Designing a nanobody against a bacterial MaoC-like protein

An arginine on one of the target's helices meets both a glutamate and a tyrosine of the starting nanobody. The target is a bacterial MaoC-like domain-containing protein, and the site is largely helical, with hydrophobic side chains interspersed among polar ones. All structures and outcomes here are model predictions, and experiments might show something different.

Target sequence: MPPTHISIDRSLTQAEFDLFARLSGDDNPIHVDPDFSSRTRFGRTVAHGLFLCSILRGLAGQVRPGSRQVSKDVRFPAPTYTGEMMRFSAELVEEADGVAQVAVKAERVADGVVTCEGMFEMGAAA

Starting nanobody: QVQLQESGGGLVQAGGSLRLSCAASGSLYDYVALGWYRQAPGKQRELVAAILSDGTIRYANSVKGRFTISRDNAANTVYLQMNSLKPEDTAVYYCNVVKLGELLKFEEYWGQGTQVTVSS

Modelled complex:
């Protein structure tokens, strides 16, 4: 039976940021160039917001297997860095008319800082 | 885990058309990106077209207006319609799928490639 709440802890790597830059076409140096990023207010490379959404969509698919994402409404209150343990979570909040509302969040384990949060709508696969 | 098989390549005169297909042996519902890359002799593999999980479609500048990427979810198949082919389109074309596994780590899959040769 699929869970109504799922959480996975993992750290992200620069190789993953680089791969997502290739996939998305967003190769802004703040994501892929540690030397450039060391001179920004962040001090390090930061994850693409859409990369975090892709991870969270993968979790939402475990809550609702075989589903597709119909919409998302998310915000990014803080940057996500490599090497820090992150908690990614998805929770079924409501389901009506064939659409599941899934609350999603990414937070830094060490201090609880939220780096991504919002709501995904998950529907039947086309 | 996912196996990809390209088909539809071949020899065609400049100005002609080909349609490439990529059949996947597993579900593509949880993909991050689906795409086509190509590699000409002596060159690095380059993006041709991609579909991202949010529906965004990307094309290399050299193929915009001539190539169309699409997918058939029920058939787990990705297509590349190639029109107005030029000799510089000659390459081995590779299907590419990136998805997240159960541990939310990227799993990247490549097909074996299909040769496209465009004669002048």
């Amino acid at each position: 039976m699929p869970p109504t709440h799922i959480s996975i802890d993992r750290s992200l790597t620069q190789a993953e940021f680089d791969l997502f830059a290739r996939l998305s076409g967003d190769d802004n140096p703040i994501h892929v160039d540690p030397d450039f990023s060391s001179r920004t207010r962040f001090g390090r490379t930061v994850a693409h917001g859409l990369f975090l959404c892709s991870i969270l969509r993968g979790l939402a698919g475990q809550v609702r297997p075989g589903s597709r994402q119909v919409s998302k409404d998310v915000r990014f209150p803080a940057p996500t860095y490599t090497g820090e343990m992150m908690r990614f979570s998805a929770e079924l909040v409501e389901e009506a008319d064939g659409v599941a509302q899934v609350a999603v969040k990414a937070e830094r384990v060490a201090d609880g800082v939220v780096t991504c949060e919002g709501m995904f709508e998950m529907g039947a696969a086309a | 885990q996912v196996q990809l098989q390209e088909s539809g390549g071949g020899l065609v005169q400049a100005g002609g058309s080909l349609r490439l297909s990529c059949a996947a042996s597993g579900s593509l519902y949880d993909y991050v990106a689906l795409g086509w890359y190509r590699q000409a002799p002596g060159k690095q593999r380059e993006l041709v077209a991609a579909i991202l999980s949010d529906g965004t479609i990307r094309y290399a500048n050299s193929v915009k207006g001539r190539f169309t990427i699409s997918r058939d979810n029920a058939a787990n198949t990705v297509y590349l319609q190639m029109n107005s082919l030029k000799p510089e389109d000659t390459a081995v074309y590779y299907c590419n799928v990136v998805k997240l596994g159960e541990l939310l780590k990227f799993e990247e899959y490549w097909g074996q490639g299909t040769q496209v040769t465009v004669s002048s």

Numbering runs sequentially along each chain, without an antibody scheme. That arginine is the target's Arg22, and its partners are the binder's Glu108 and Tyr37. Each step makes one substitution in the binder and is compared with the incumbent, the best design so far.

Step 1. L104D changes a CDR3 leucine that packs against the target's Ile8, Ile55, Gly58 and Leu59, while its backbone hydrogen-bonds to Arg10. The variant is predicted to bind far more weakly and is dropped. No reliable bound arrangement emerges, probably because a charged carboxylate pays heavily to leave water for such a greasy pocket.

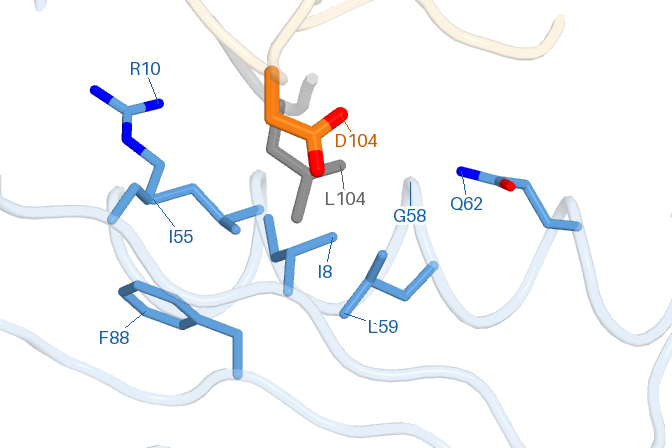
L104D near the target's Ile8, Ile55 and Leu59, with the old side chain gray, the new one orange and target residues blue. In every panel, a dashed line is a polar contact in that particular model; the discussion ignores those that don't recur across predictions.

Step 2. V98R replaces a CDR3 valine resting on the target's Leu23. This is predicted to be very harmful, so valine stays. The model cannot place the variant with confidence. A long, positive side chain likely fits poorly against a leucine, especially with the target's Arg22 nearby.

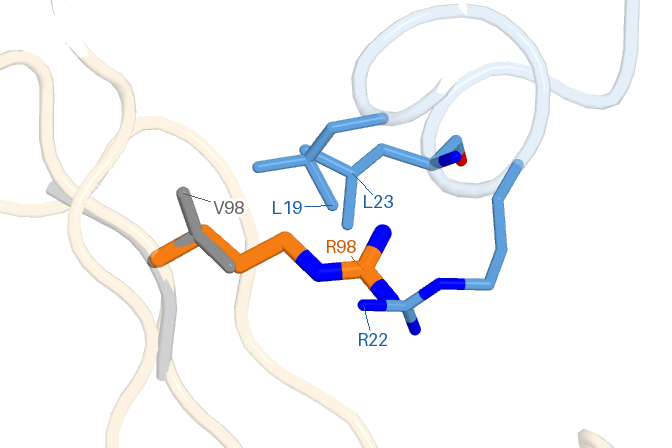
V98R laid onto the earlier design's pose, beside the target's Leu19, Arg22 and Leu23.

Step 3. V98F puts an aromatic ring in place of the same valine on the target's Leu23. Predicted binding is again much weaker. The ring reaches both Leu19 and Leu23, but the binder's Tyr37 loses its hydrogen bond to Arg22 and its Phe106 leaves the target's Phe20. Both replacements are larger than valine, which suggests that space is tight here.

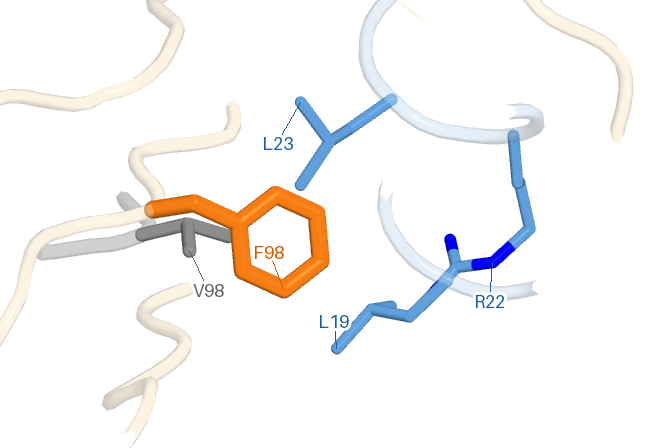
V98F with the target's Leu19, Arg22 and Leu23.

Step 4. L52W enlarges a CDR2 leucine that lies against the target's Ser24. The substitution is predicted to be harmful and is set aside. Tryptophan touches the target's Phe20, Leu23, Ser24 and Leu50, yet the binder's Ala33 comes off Leu23 and its Arg58 loses hydrogen bonds to the backbone of Arg22 and Leu23. The ring seems to make its contacts by displacing its neighbors.

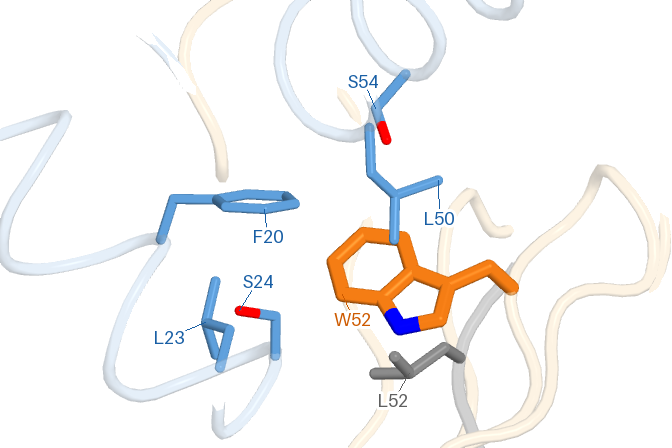
L52W among the target's Phe20, Leu23, Ser24 and Leu50.

Step 5. E108V swaps out the CDR3 glutamate that forms a salt bridge with the target's Arg22. Much weaker binding is predicted, and the incumbent stands. Valine finds no lasting contact, and the binder's Tyr37 shifts its hydrogen bond from the Arg22 side chain to the backbone. The binder's Ala33 and Arg58 also lose contacts with this helix, so the salt bridge may steady the surrounding interface.

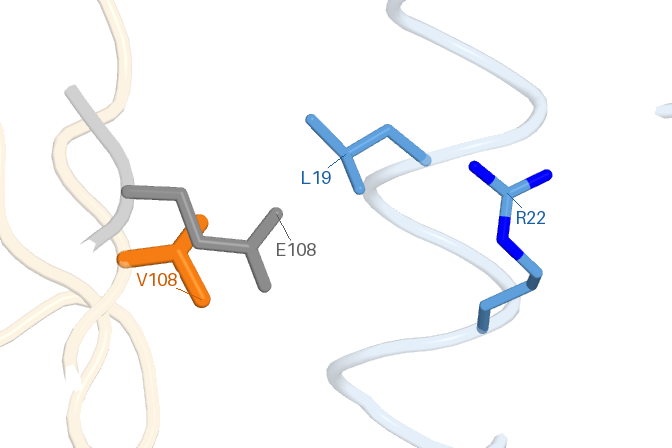
E108V beside the target's Leu19 and Arg22.

Step 6. L100I alters a CDR3 leucine that only grazes the target's Ser54 and Ile55. This variant is predicted to bind more tightly and becomes the incumbent. Isoleucine packs against Ile55, while the binder's Leu104 trades contact with the target's Gly58 for Phe88. Branching closer to the backbone probably puts the same hydrophobic bulk where the helix can meet it.

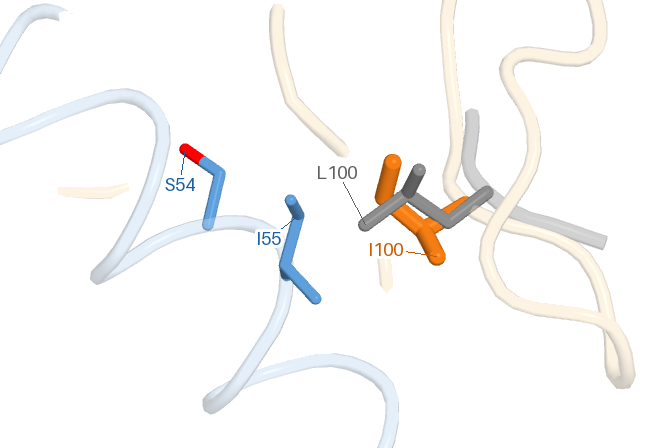
L100I against the target's Ser54 and Ile55.

Step 7. F106L trims a CDR3 phenylalanine that contacts the target's Glu16, Leu19, Phe20 and Phe51. The change is predicted to be helpful and is carried forward. Leucine keeps these contacts except Phe20. The binder's Ile100 now packs on the target's Ser54, though its Arg58 loses a hydrogen bond to the Ser24 backbone. The smaller side chain may let the loop settle more comfortably.

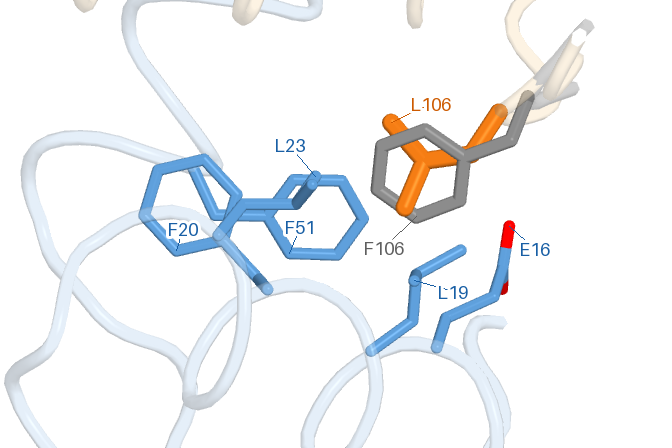
F106L with the target's Glu16, Leu19, Phe20 and Phe51.

Step 8. K105R exchanges a CDR3 lysine that, in the incumbent, just brushes the target's Arg10 and Glu16. Predicted binding hardly moves, so lysine remains. The new arginine packs against Arg10 but brings like charges close together, and the two effects may cancel.

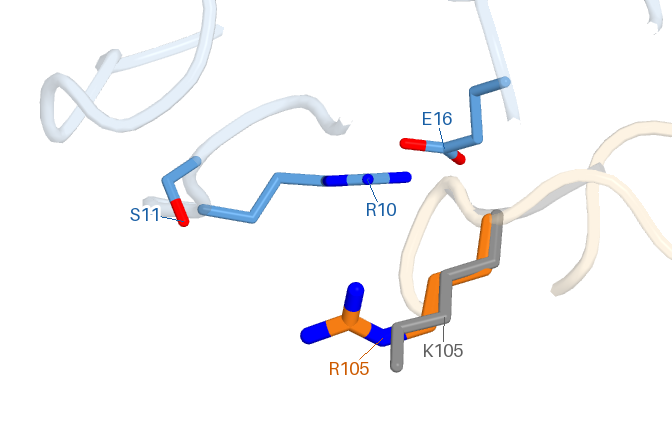
K105R near the target's Arg10 and Glu16.

Step 9. E108D shortens the glutamate paired with the target's Arg22 while keeping its charge. The result is predicted to bind more weakly, and glutamate stays. Aspartate holds no steady contact, and the binder's Tyr37 loses its hydrogen bond to Arg22. Taken with valine, this suggests that the position needs both negative charge and reach.

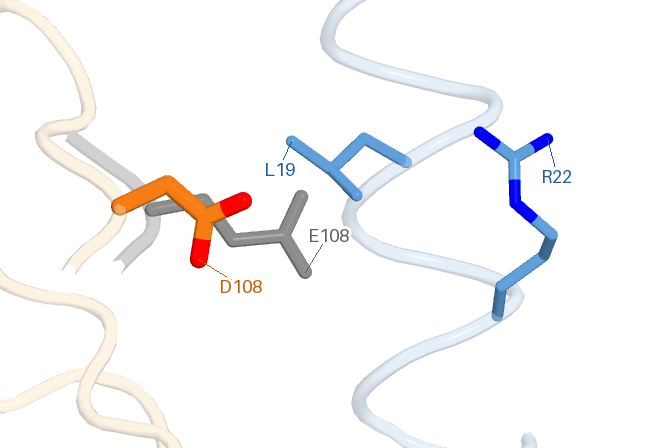
E108D beside the target's Leu19 and Arg22.

Step 10. V32S makes a polar residue of the CDR1 valine that packs against the target's Phe20 and Ser54. It is predicted to be very harmful and is discarded. Serine only skims Ser54 and no longer packs on Phe20. Valine's methyl groups likely cover that aromatic ring in a way a small hydroxyl cannot.

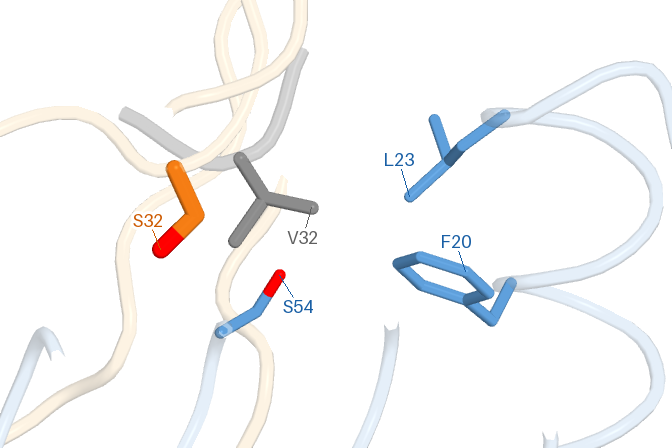
V32S with the target's Phe20, Leu23 and Ser54.

Step 11. S53K lengthens a CDR2 serine in faint contact with the target's Ser54. The substitution is predicted to be harmless but no improvement, and is not kept. Lysine lies against the target's Arg57, another pairing of like charges. The binder's Tyr29 gains contacts with Gly66 and Ser67, while its Ile100 leaves the target's Gly58, so gains and costs appear to balance.

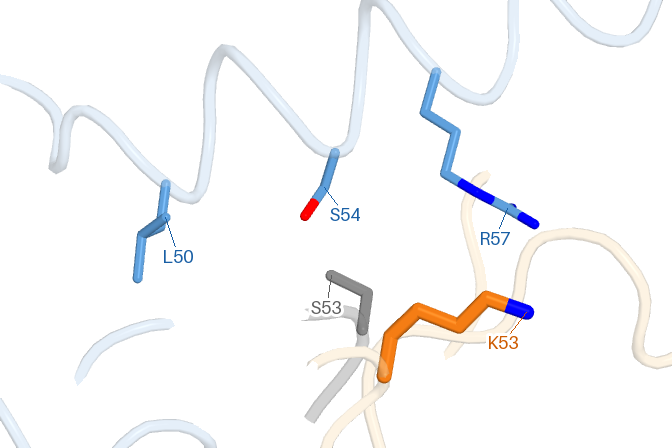
S53K near the target's Ser54 and Arg57.

Step 12. Y29N replaces a CDR1 tyrosine that leans on the target's Arg68. The variant is predicted to bind about as well as the incumbent, which stays. Asparagine makes only a glancing contact with the target's Arg57, suggesting that the ring contributes little.

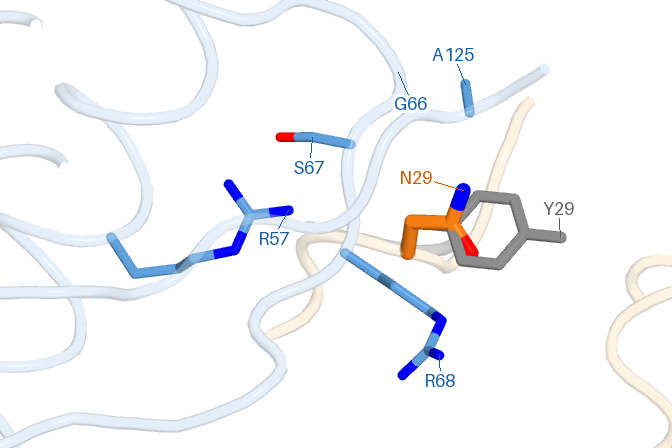
Y29N with the target's Arg57, Ser67 and Arg68.

Step 13. D30Y changes a CDR1 aspartate that scarcely reaches the target's Arg57. The predicted effect is neutral, and aspartate is retained. Tyrosine packs on the target's Gly58 and Gly61 and hydrogen-bonds to the Gly61 backbone. The binder's Leu106 gains a backbone hydrogen bond to Glu16, while its Arg58 leaves Gly25. These contacts do not explain the lack of benefit.

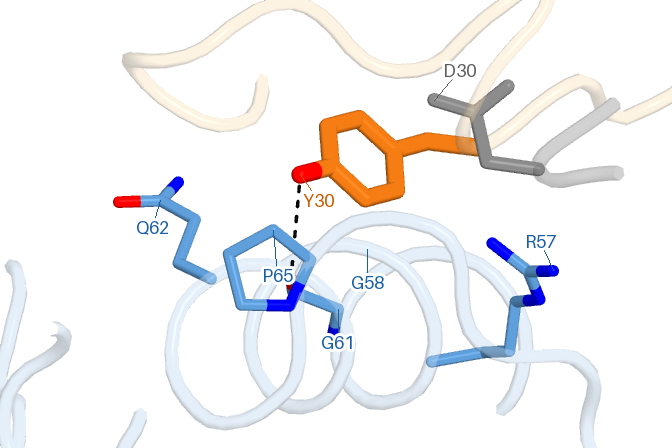
D30Y near the target's Arg57, Gly58 and Gly61.

Step 14. R58F replaces a CDR2 arginine that hydrogen-bonds to the backbone of the target's Arg22 and Leu23 and packs on Ser24 and Gly25. Tighter binding is predicted, making this the new incumbent. Phenylalanine gives up the hydrogen bonds and rests on Gly25. The binder's Leu52 now reaches the target's Leu50, and its Leu106 reaches Phe20. A flat ring suits the exposed backbone of a glycine, and removing positive charge near Arg22 may also help.

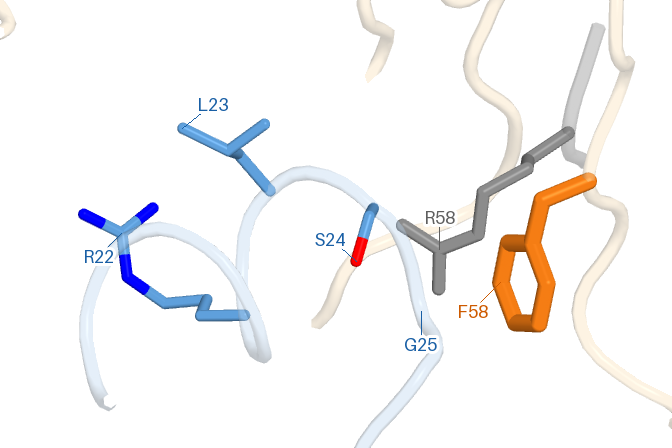
R58F with the target's Arg22, Leu23, Ser24 and Gly25.

Step 15. D54Y enlarges a CDR2 aspartate that packs against the target's Leu50. This is predicted to be harmful, and the incumbent holds. Tyrosine touches the target's Leu50, Cys53, Gln69 and Lys72, hydrogen-bonding to Gln69 and the Cys53 backbone. However, the binder's Leu52 and Leu106 lose the very contacts they gained with R58F, suggesting that the ring pulls the interface out of its better fit.

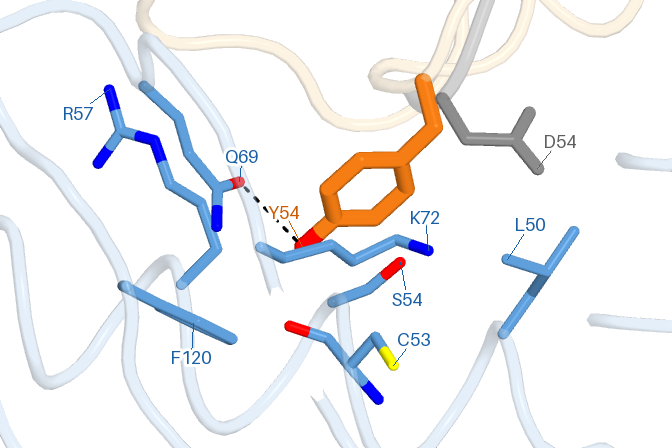
D54Y among the target's Leu50, Cys53, Gln69 and Lys72.

The best design overall carries L100I, F106L and R58F. It is predicted to bind far more tightly than the starting nanobody, with a confidently modelled interface.

Final nanobody: QVQLQESGGGLVQAGGSLRLSCAASGSLYDYVALGWYRQAPGKQRELVAAILSDGTIFYANSVKGRFTISRDNAANTVYLQMNSLKPEDTAVYYCNVVKIGELLKLEEYWGQGTQVTVSS

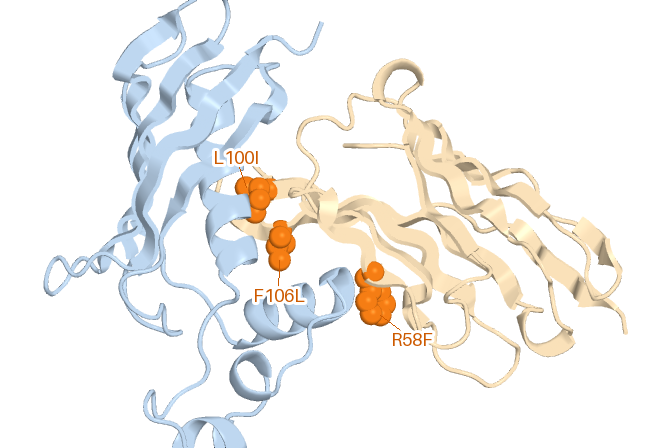
The whole final complex, with the target pale blue, the binder pale orange and the side chains that differ from the start as orange spheres.

For this target, the predictions favor compact hydrophobic side chains at the heart of the interface. In CDR3, that means Leu104 in the pocket of the target's Ile8, Ile55, Leu59 and Phe88, Ile100 against Ile55, Leu106 on Leu19, Phe20 and Phe51, and Val98 on Leu23. The binder's Val32 covers the target's Phe20, its Leu52 meets Ser24 and Leu50, and its Phe58 lies on Gly25. The target's Arg22 is best served by the full reach of Glu108, supported by the framework's Tyr37.

The predictions argue against a charge at binder position 104, a small polar residue at 32, a shorter or neutral one at 108, and bulky side chains at 52, 54 and 98. Binder positions 29, 30, 53 and 105 tolerate the substitutions tried, without gain. Extra contacts count for little here when they disturb the packing around them.